# Tuning a minibinder against the ethanolamine utilization protein EutN

The surface this binder covers on bacterial EutN is a stretch of β-strands bordered by loops and a little helix. The strands contribute mostly aliphatic side chains, while the loops mix prolines with polar and basic residues. The binder is a 93-residue minibinder.

Target sequence: MQAARVLGNATSTVKHRTLENLKLLICQPLTADGKSPDGAPLVAVDRFGAGAGELVMLTSDGSAVKEMFSVENSPIRWAVLGLLDE

Starting binder: DDFDLSDFTANVIVVDEDTGEEIPFEVTLSEKDGILTVNITPIEYIDVDLIVEILVSYFKNGELTILGVEIFLIKDDDGKPPDFDREFEFNNQ

This is the structural model for those sequences.
Amino acid sequence: MQAARVLGNATSTVKHRTLENLKLLICQPLTADGKSPDGAPLVAVDRFGAGAGELVMLTSDGSAVKEMFSVENSPIRWAVLGLLDE
Amino acid sequence: DDFDLSDFTANVIVVDEDTGEEIPFEVTLSEKDGILTVNITPIEYIDVDLIVEILVSYFKNGELTILGVEIFLIKDDDGKPPDFDREFEFNNQ
């Protein structure tokens, strides 16, 4: 599990079947204390409606990402598990 | 307005469309006239369709700017893997 801050939304302009109707977020991973960047920004798929500035919990578990969004053969590696309260 | 290529980051993931397996590619950046070009070149011969994810960001003066994200399909046409480019505008005017 990885805490992150949502930087914004991204919309794929490429119509691929596994990516249709997916909400994509750009997320900044954070250190465990939630105060500092922990690596480069990444793309995560979301179904919680997280917006810019919100704190989220991410998973990189391929089975969880695949099951949540039916993204079997895509480059998507991260999914939002939920929103975090601050 | 001096831009340094070292301030840009392109995170690229390339996968086999049929299996989802990551495929290594060489990524190079160039800049001209407020346009960043991300060139993606296969390291080996590729004869499969590809899905590519590109996330481009720019970090300067303590600020991170996201230039864009693209996810797209490249169809294998001739059994030869192509070089390909994606362009991202970063002009601040």

Every structure and every shift in binding described here comes from computation, not experiment. Each variant is built on the best design so far and compared with it, and mutations are always in the binder.

## V15→L/I51→H

Binder V15, on strand 1, rests against the target's S74 and P75, while binder I51, on strand 4, meets target H16 and P75. The pair is predicted to be severely damaging, and no reliable pose emerges. Crowding at 15 or added polarity at 51 could each disturb the packing around the proline, but their effects can't be separated.

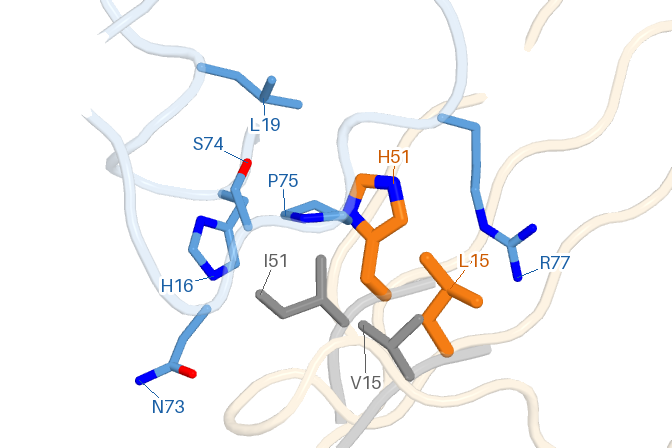
V15→L/I51→H near target H16, S74 and P75, with old side chains gray, new ones orange and target residues blue. These views use one predicted model apiece and draw its polar contacts as dashes; the text follows the consensus of the predictions, so the two can differ.

## G20→F

G20, in a binder loop, only grazes target N73 and R77. The variant ranks worse. Phenylalanine reaches target N73 and S74 and makes a backbone hydrogen bond to R77, but binder I13, V15 and D18 all lose interactions. Fitting the ring in probably costs its neighbors more than it adds.

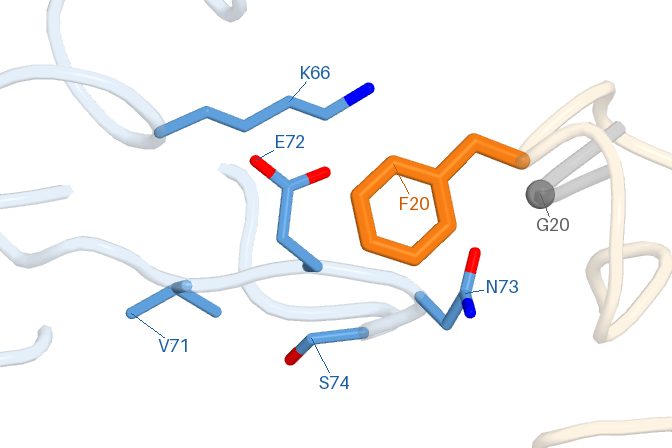
G20→F beside target E72, N73 and S74.

## E17→L/I71→Q

Binder loop residue E17 makes a backbone hydrogen bond to target N73. I71, on binder strand 5, makes one to target S12 and touches L19. The mutations are predicted to be tolerated, with no gain. Leucine keeps the backbone bond and adds target H16, while glutamine still hydrogen-bonds to S12 and touches L19, so the exchange looks roughly even.

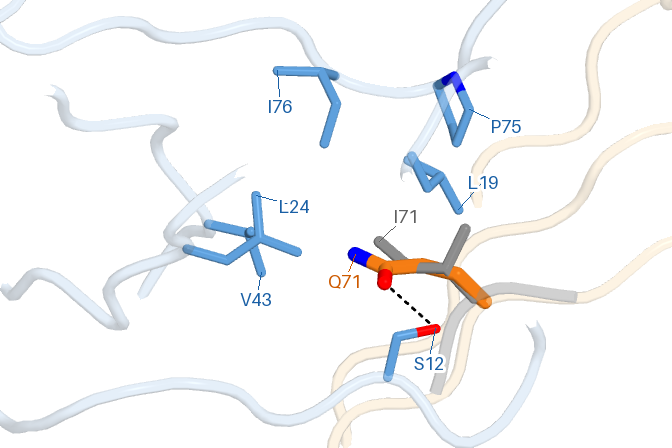
I71→Q among target S12, L19, L24 and V43.

## L55→M/V69→W

On binder strand 4, L55 nestles against target I26, P41 and L42; V69, on strand 5, touches target A10. This variant underperforms in silico. Tryptophan extends to target L24 and V43, but methionine gives up L42, and binder E53 loses target V43. The added bulk may displace useful packing, though either mutation could be responsible.

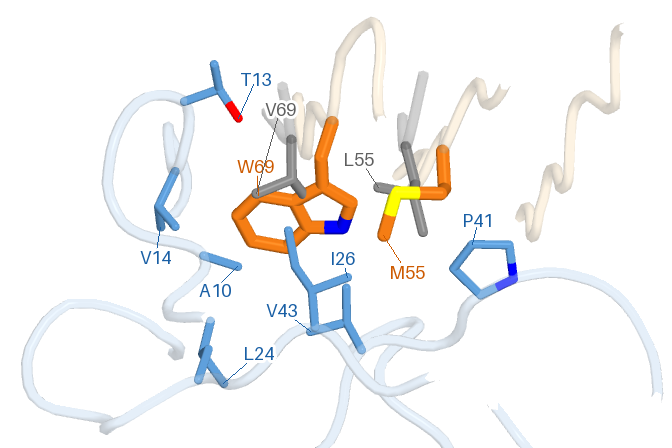
L55→M/V69→W with target A10, L24, I26, P41 and V43.

## V15→Y/L55→E

Binder V15 lies against target S74 and P75, and binder L55 covers target I26, P41 and L42. The result ranks far worse, with no trustworthy pose. Plausibly the tyrosine is too large, the glutamate carries charge into a hydrophobic patch, or both.

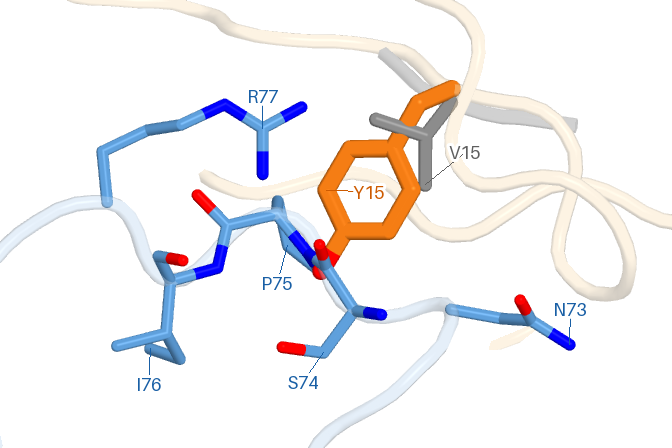
V15→Y laid onto the earlier design's pose, near target S74, P75 and R77.

## V15→Y/L55→K

Tyrosine again replaces the valine beside target P75, and this time lysine replaces the leuc­ine on target I26, P41 and L42. The predicted damage is large, and the binder finds no dependable pose. Reversing the charge rescues nothing, which fits either a patch that dislikes any charge or a tyrosine that is harmful enough alone.

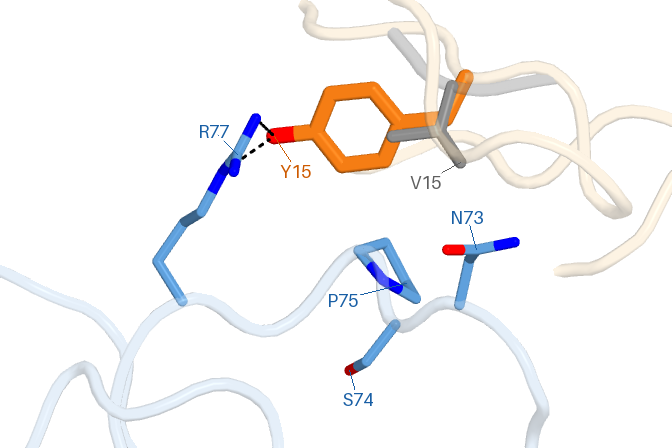
V15→Y with target N73, S74, P75 and R77.

## D18→T/T19→L

Both binder loop residues sit by target N73: D18 forms a backbone hydrogen bond and T19 just brushes it. The ranking hardly moves. Both interactions persist, presumably because neither depends much on the side chain.

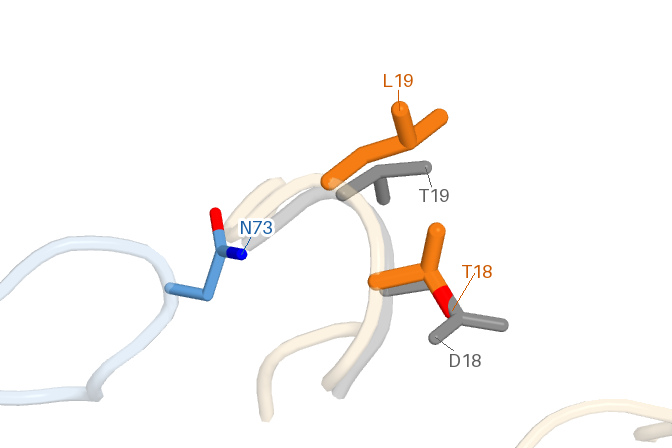
D18→T/T19→L next to target N73.

## I66→Y

I66, on binder strand 5, leans on target L7, I26 and P41. Tyrosine is predicted to be neutral. It has no lasting target contact, but binder L67 takes over target I26 and P41, which may make up for the loss.

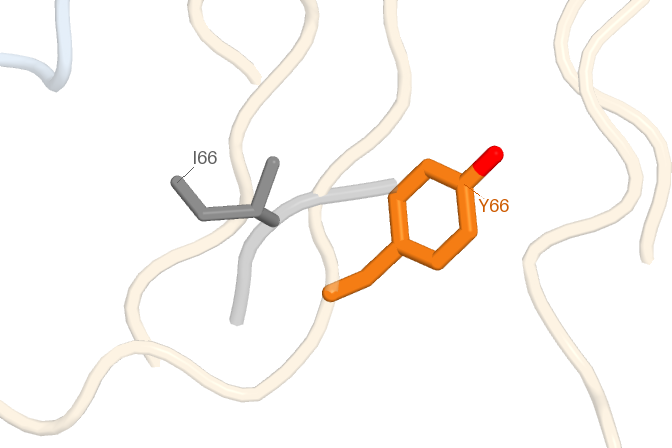
I66→Y with the old binder laid onto the new pose and no target residue close enough to draw.

## L73→E

Binder L73, farther along strand 5, touches target H16. The mutation is predicted to be advantageous, and this becomes the best design so far. Glutamate still touches H16, while binder I71 loses its backbone hydrogen bond to target S12. The contacts don't explain the gain. An acid might suit the surroundings of target K15 and H16, but no salt bridge appears.

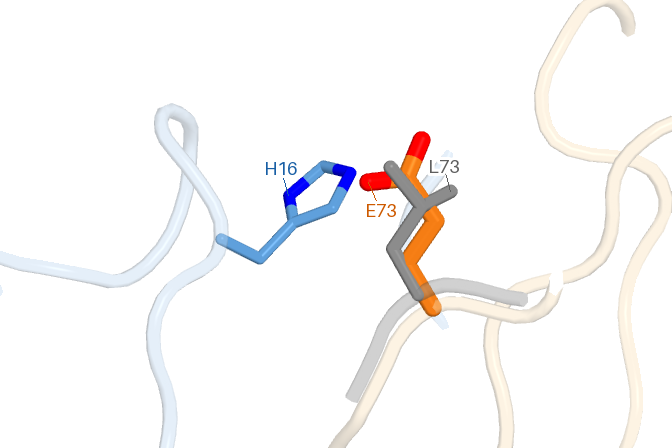
L73→E beside target H16.

## E73→T

The binder's new glutamate, lying against target H16, becomes threonine. This ranks about the same, so E73 stays. Threonine keeps the histidine contact, although binder E22 loses its salt bridge to target R77. A negative charge at 73 therefore seems unnecessary.

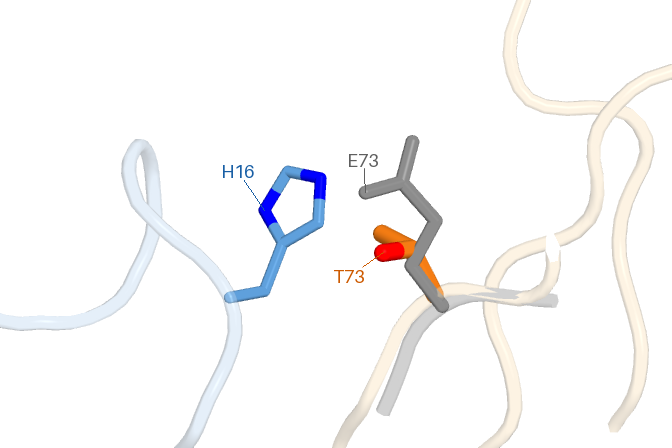
E73→T beside target H16.

## I51→F/I71→W

Binder I51 contacts target H16 and P75, and binder I71 now touches only target L19. The pair outperforms the best design so far in silico and is carried forward. Phenylalanine keeps H16 and P75 and picks up L19, while tryptophan spreads across target A10, S12, L24 and V43. The rings seem to cover this largely hydrophobic surface more fully than the isoleucines, though neither can be credited alone.

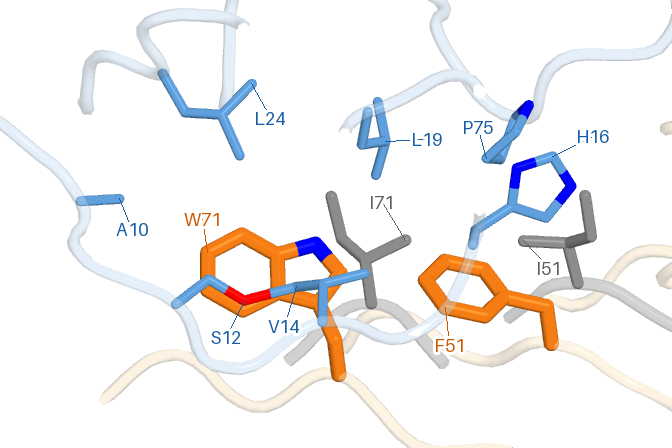
I51→F/I71→W with target A10, S12, H16, L19, L24 and P75.

## Y58→R/N61→D

Neither Y58, on binder strand 4, nor N61, in the following loop, has a stable target contact. The ranking is essentially unchanged. The replacements also stay off the target, which is probably why the new charges matter little.

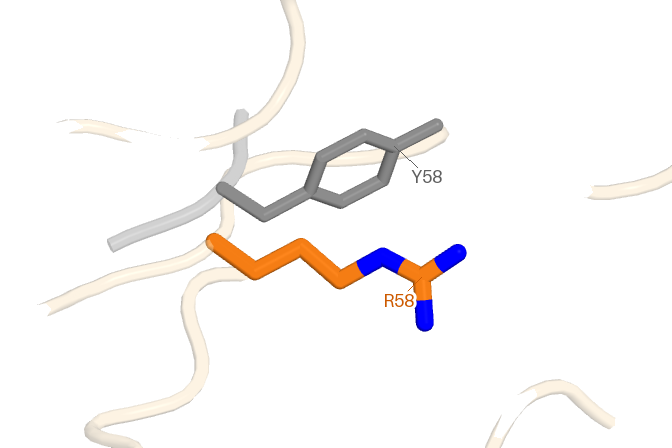
Y58→R, with no target residue near enough to show.

## K32→V/W71→I

K32, on binder strand 2, has no consistent target contact, whereas binder W71 covers target A10, S12, L24 and V43. The variant is predicted to be damaging. The pose shifts, with isoleucine touching target L19, V43 and P75 and pairing backbone to backbone with H16. Binder N11 and G20 lose hydrogen bonds, and binder F51 loses target L19. Since V32 also stays off the target, losing the tryptophan is the likelier cause, though it isn't isolated.

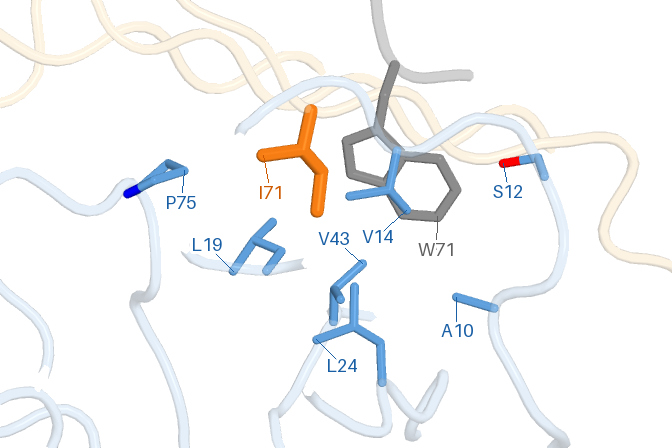
W71→I among target A10, S12, L19, L24 and V43.

## V15→W

In the best design so far, binder V15 sits on target P75. Tryptophan ranks far worse. It keeps P75 and even adds target R77, so the contacts alone don't account for the drop. Every larger residue tried here belongs to a sharply poorer variant, and this single mutation suggests there is little room to spare.

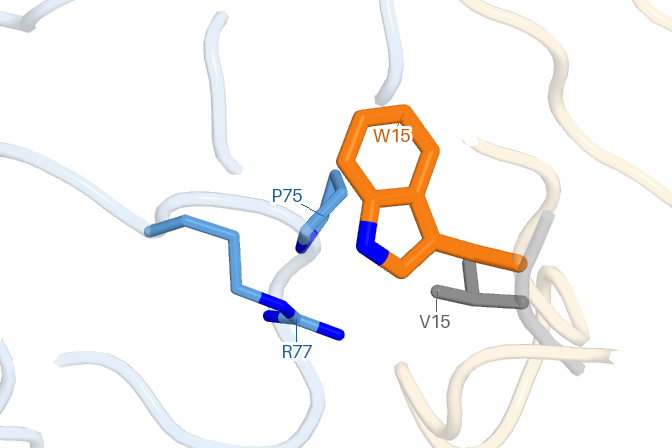
V15→W against target P75 and R77.

## E73→L

Binder E73 now only skims target K15. Restoring leucine is predicted to be tolerated without benefit, so glutamate remains. Leucine merely brushes target V14. The earlier advantage of replacing it doesn't recur, perhaps because this position is more peripheral with binder F51 and W71 in place.

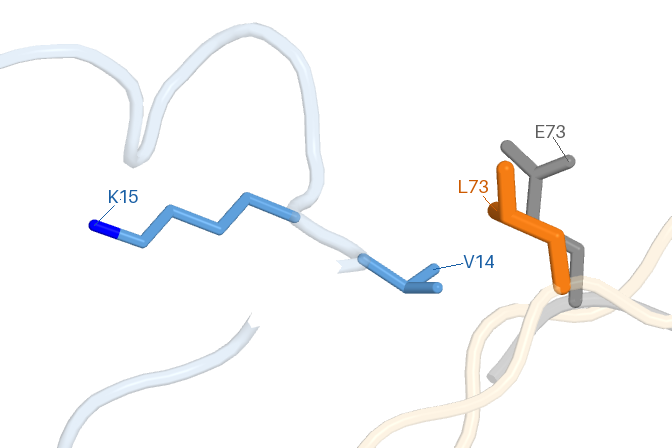
E73→L near target V14 and K15.

## D18→T

Binder loop residue D18 makes only glancing contact with target N73 at this point. Threonine ranks about level and isn't kept. It and binder G20 gain backbone hydrogen bonds to N73, and binder E73 hydrogen-bonds to target H16. Such bonds may do little more than replace those made with water.

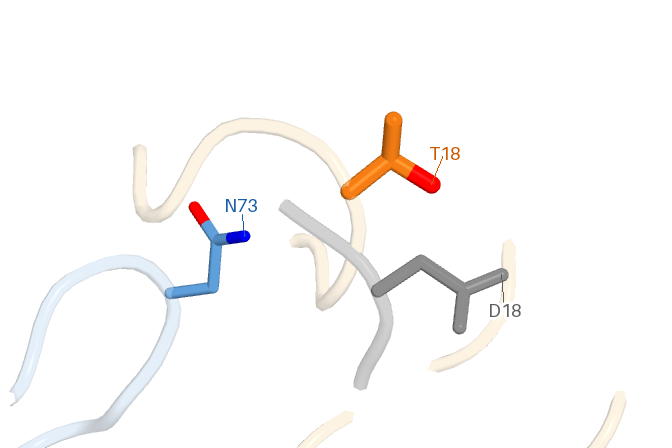
D18→T next to target N73.

## F25→H/L64→V

F25, on binder strand 2, has no sustained target contact, and L64, on strand 5, touches target P41. The variant ranks better, and both mutations are kept. Histidine stays off the target and valine still touches P41, so the contacts offer no explanation, and the gain can't be assigned to either mutation.

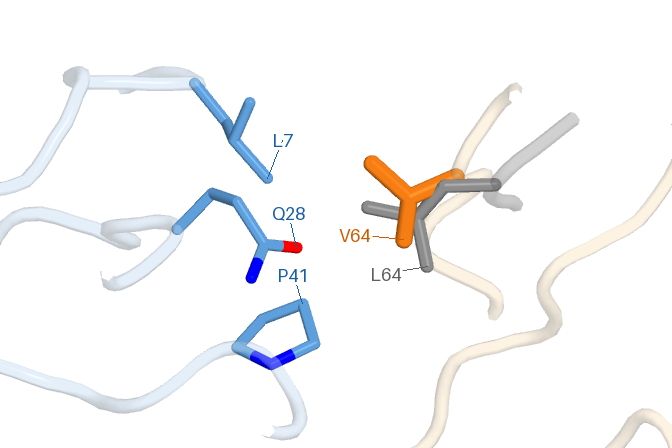
L64→V with target L7, Q28 and P41.

## F25→H/I51→F/L64→V/I71→W/L73→E together

The overall best design carries these mutations. It ranks far better than the starting binder, and its interface is confidently predicted.

Final binder: DDFDLSDFTANVIVVDEDTGEEIPHEVTLSEKDGILTVNITPIEYIDVDLFVEILVSYFKNGEVTILGVEWFEIKDDDGKPPDFDREFEFNNQ

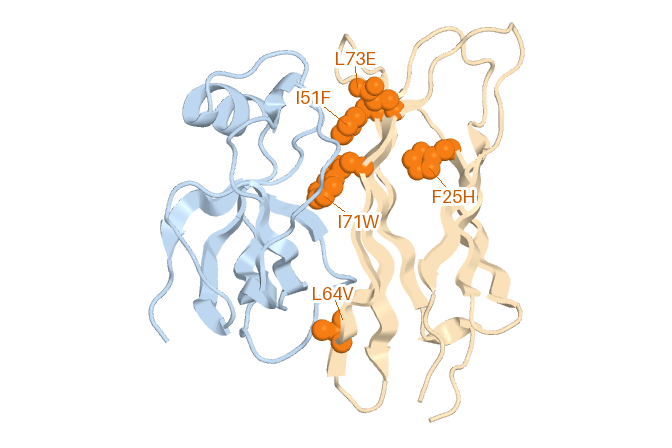
The final complex, with the target pale blue, the binder pale orange and side chains that differ from the start as orange spheres.

## What EutN wants from a binder

The predictions favor a mostly hydrophobic face built from binder strands 1, 4 and 5. They prefer a pair of aromatics, with F51 against target K15, H16, L19 and P75, and W71 across target A10, S12, L24 and V43. Binder position 15 does best as a compact valine on target P75. Leucine is the safest choice at binder 55, over target I26, P41 and L42, although its replacements are only tested alongside other mutations. Binder V64 and I66 add aliphatic packing around target P41, and 66 also tolerates tyrosine.

Around this core, binder N11 hydrogen-bonds to the backbone of target P41, and binder loop residues 17, 18 and 20 make backbone hydrogen bonds to target H16, R17 and R77. Side chains at binder 17 to 19 appear forgiving, as does 73 once the aromatics are present.

The predictions argue against enlarging binder V15 or putting a ring in place of G20, and, less directly, against charge at 55, bulk at 69 or shrinking W71. Large side chains seem to pay off on this target only where they cover more surface without unsettling their neighbors.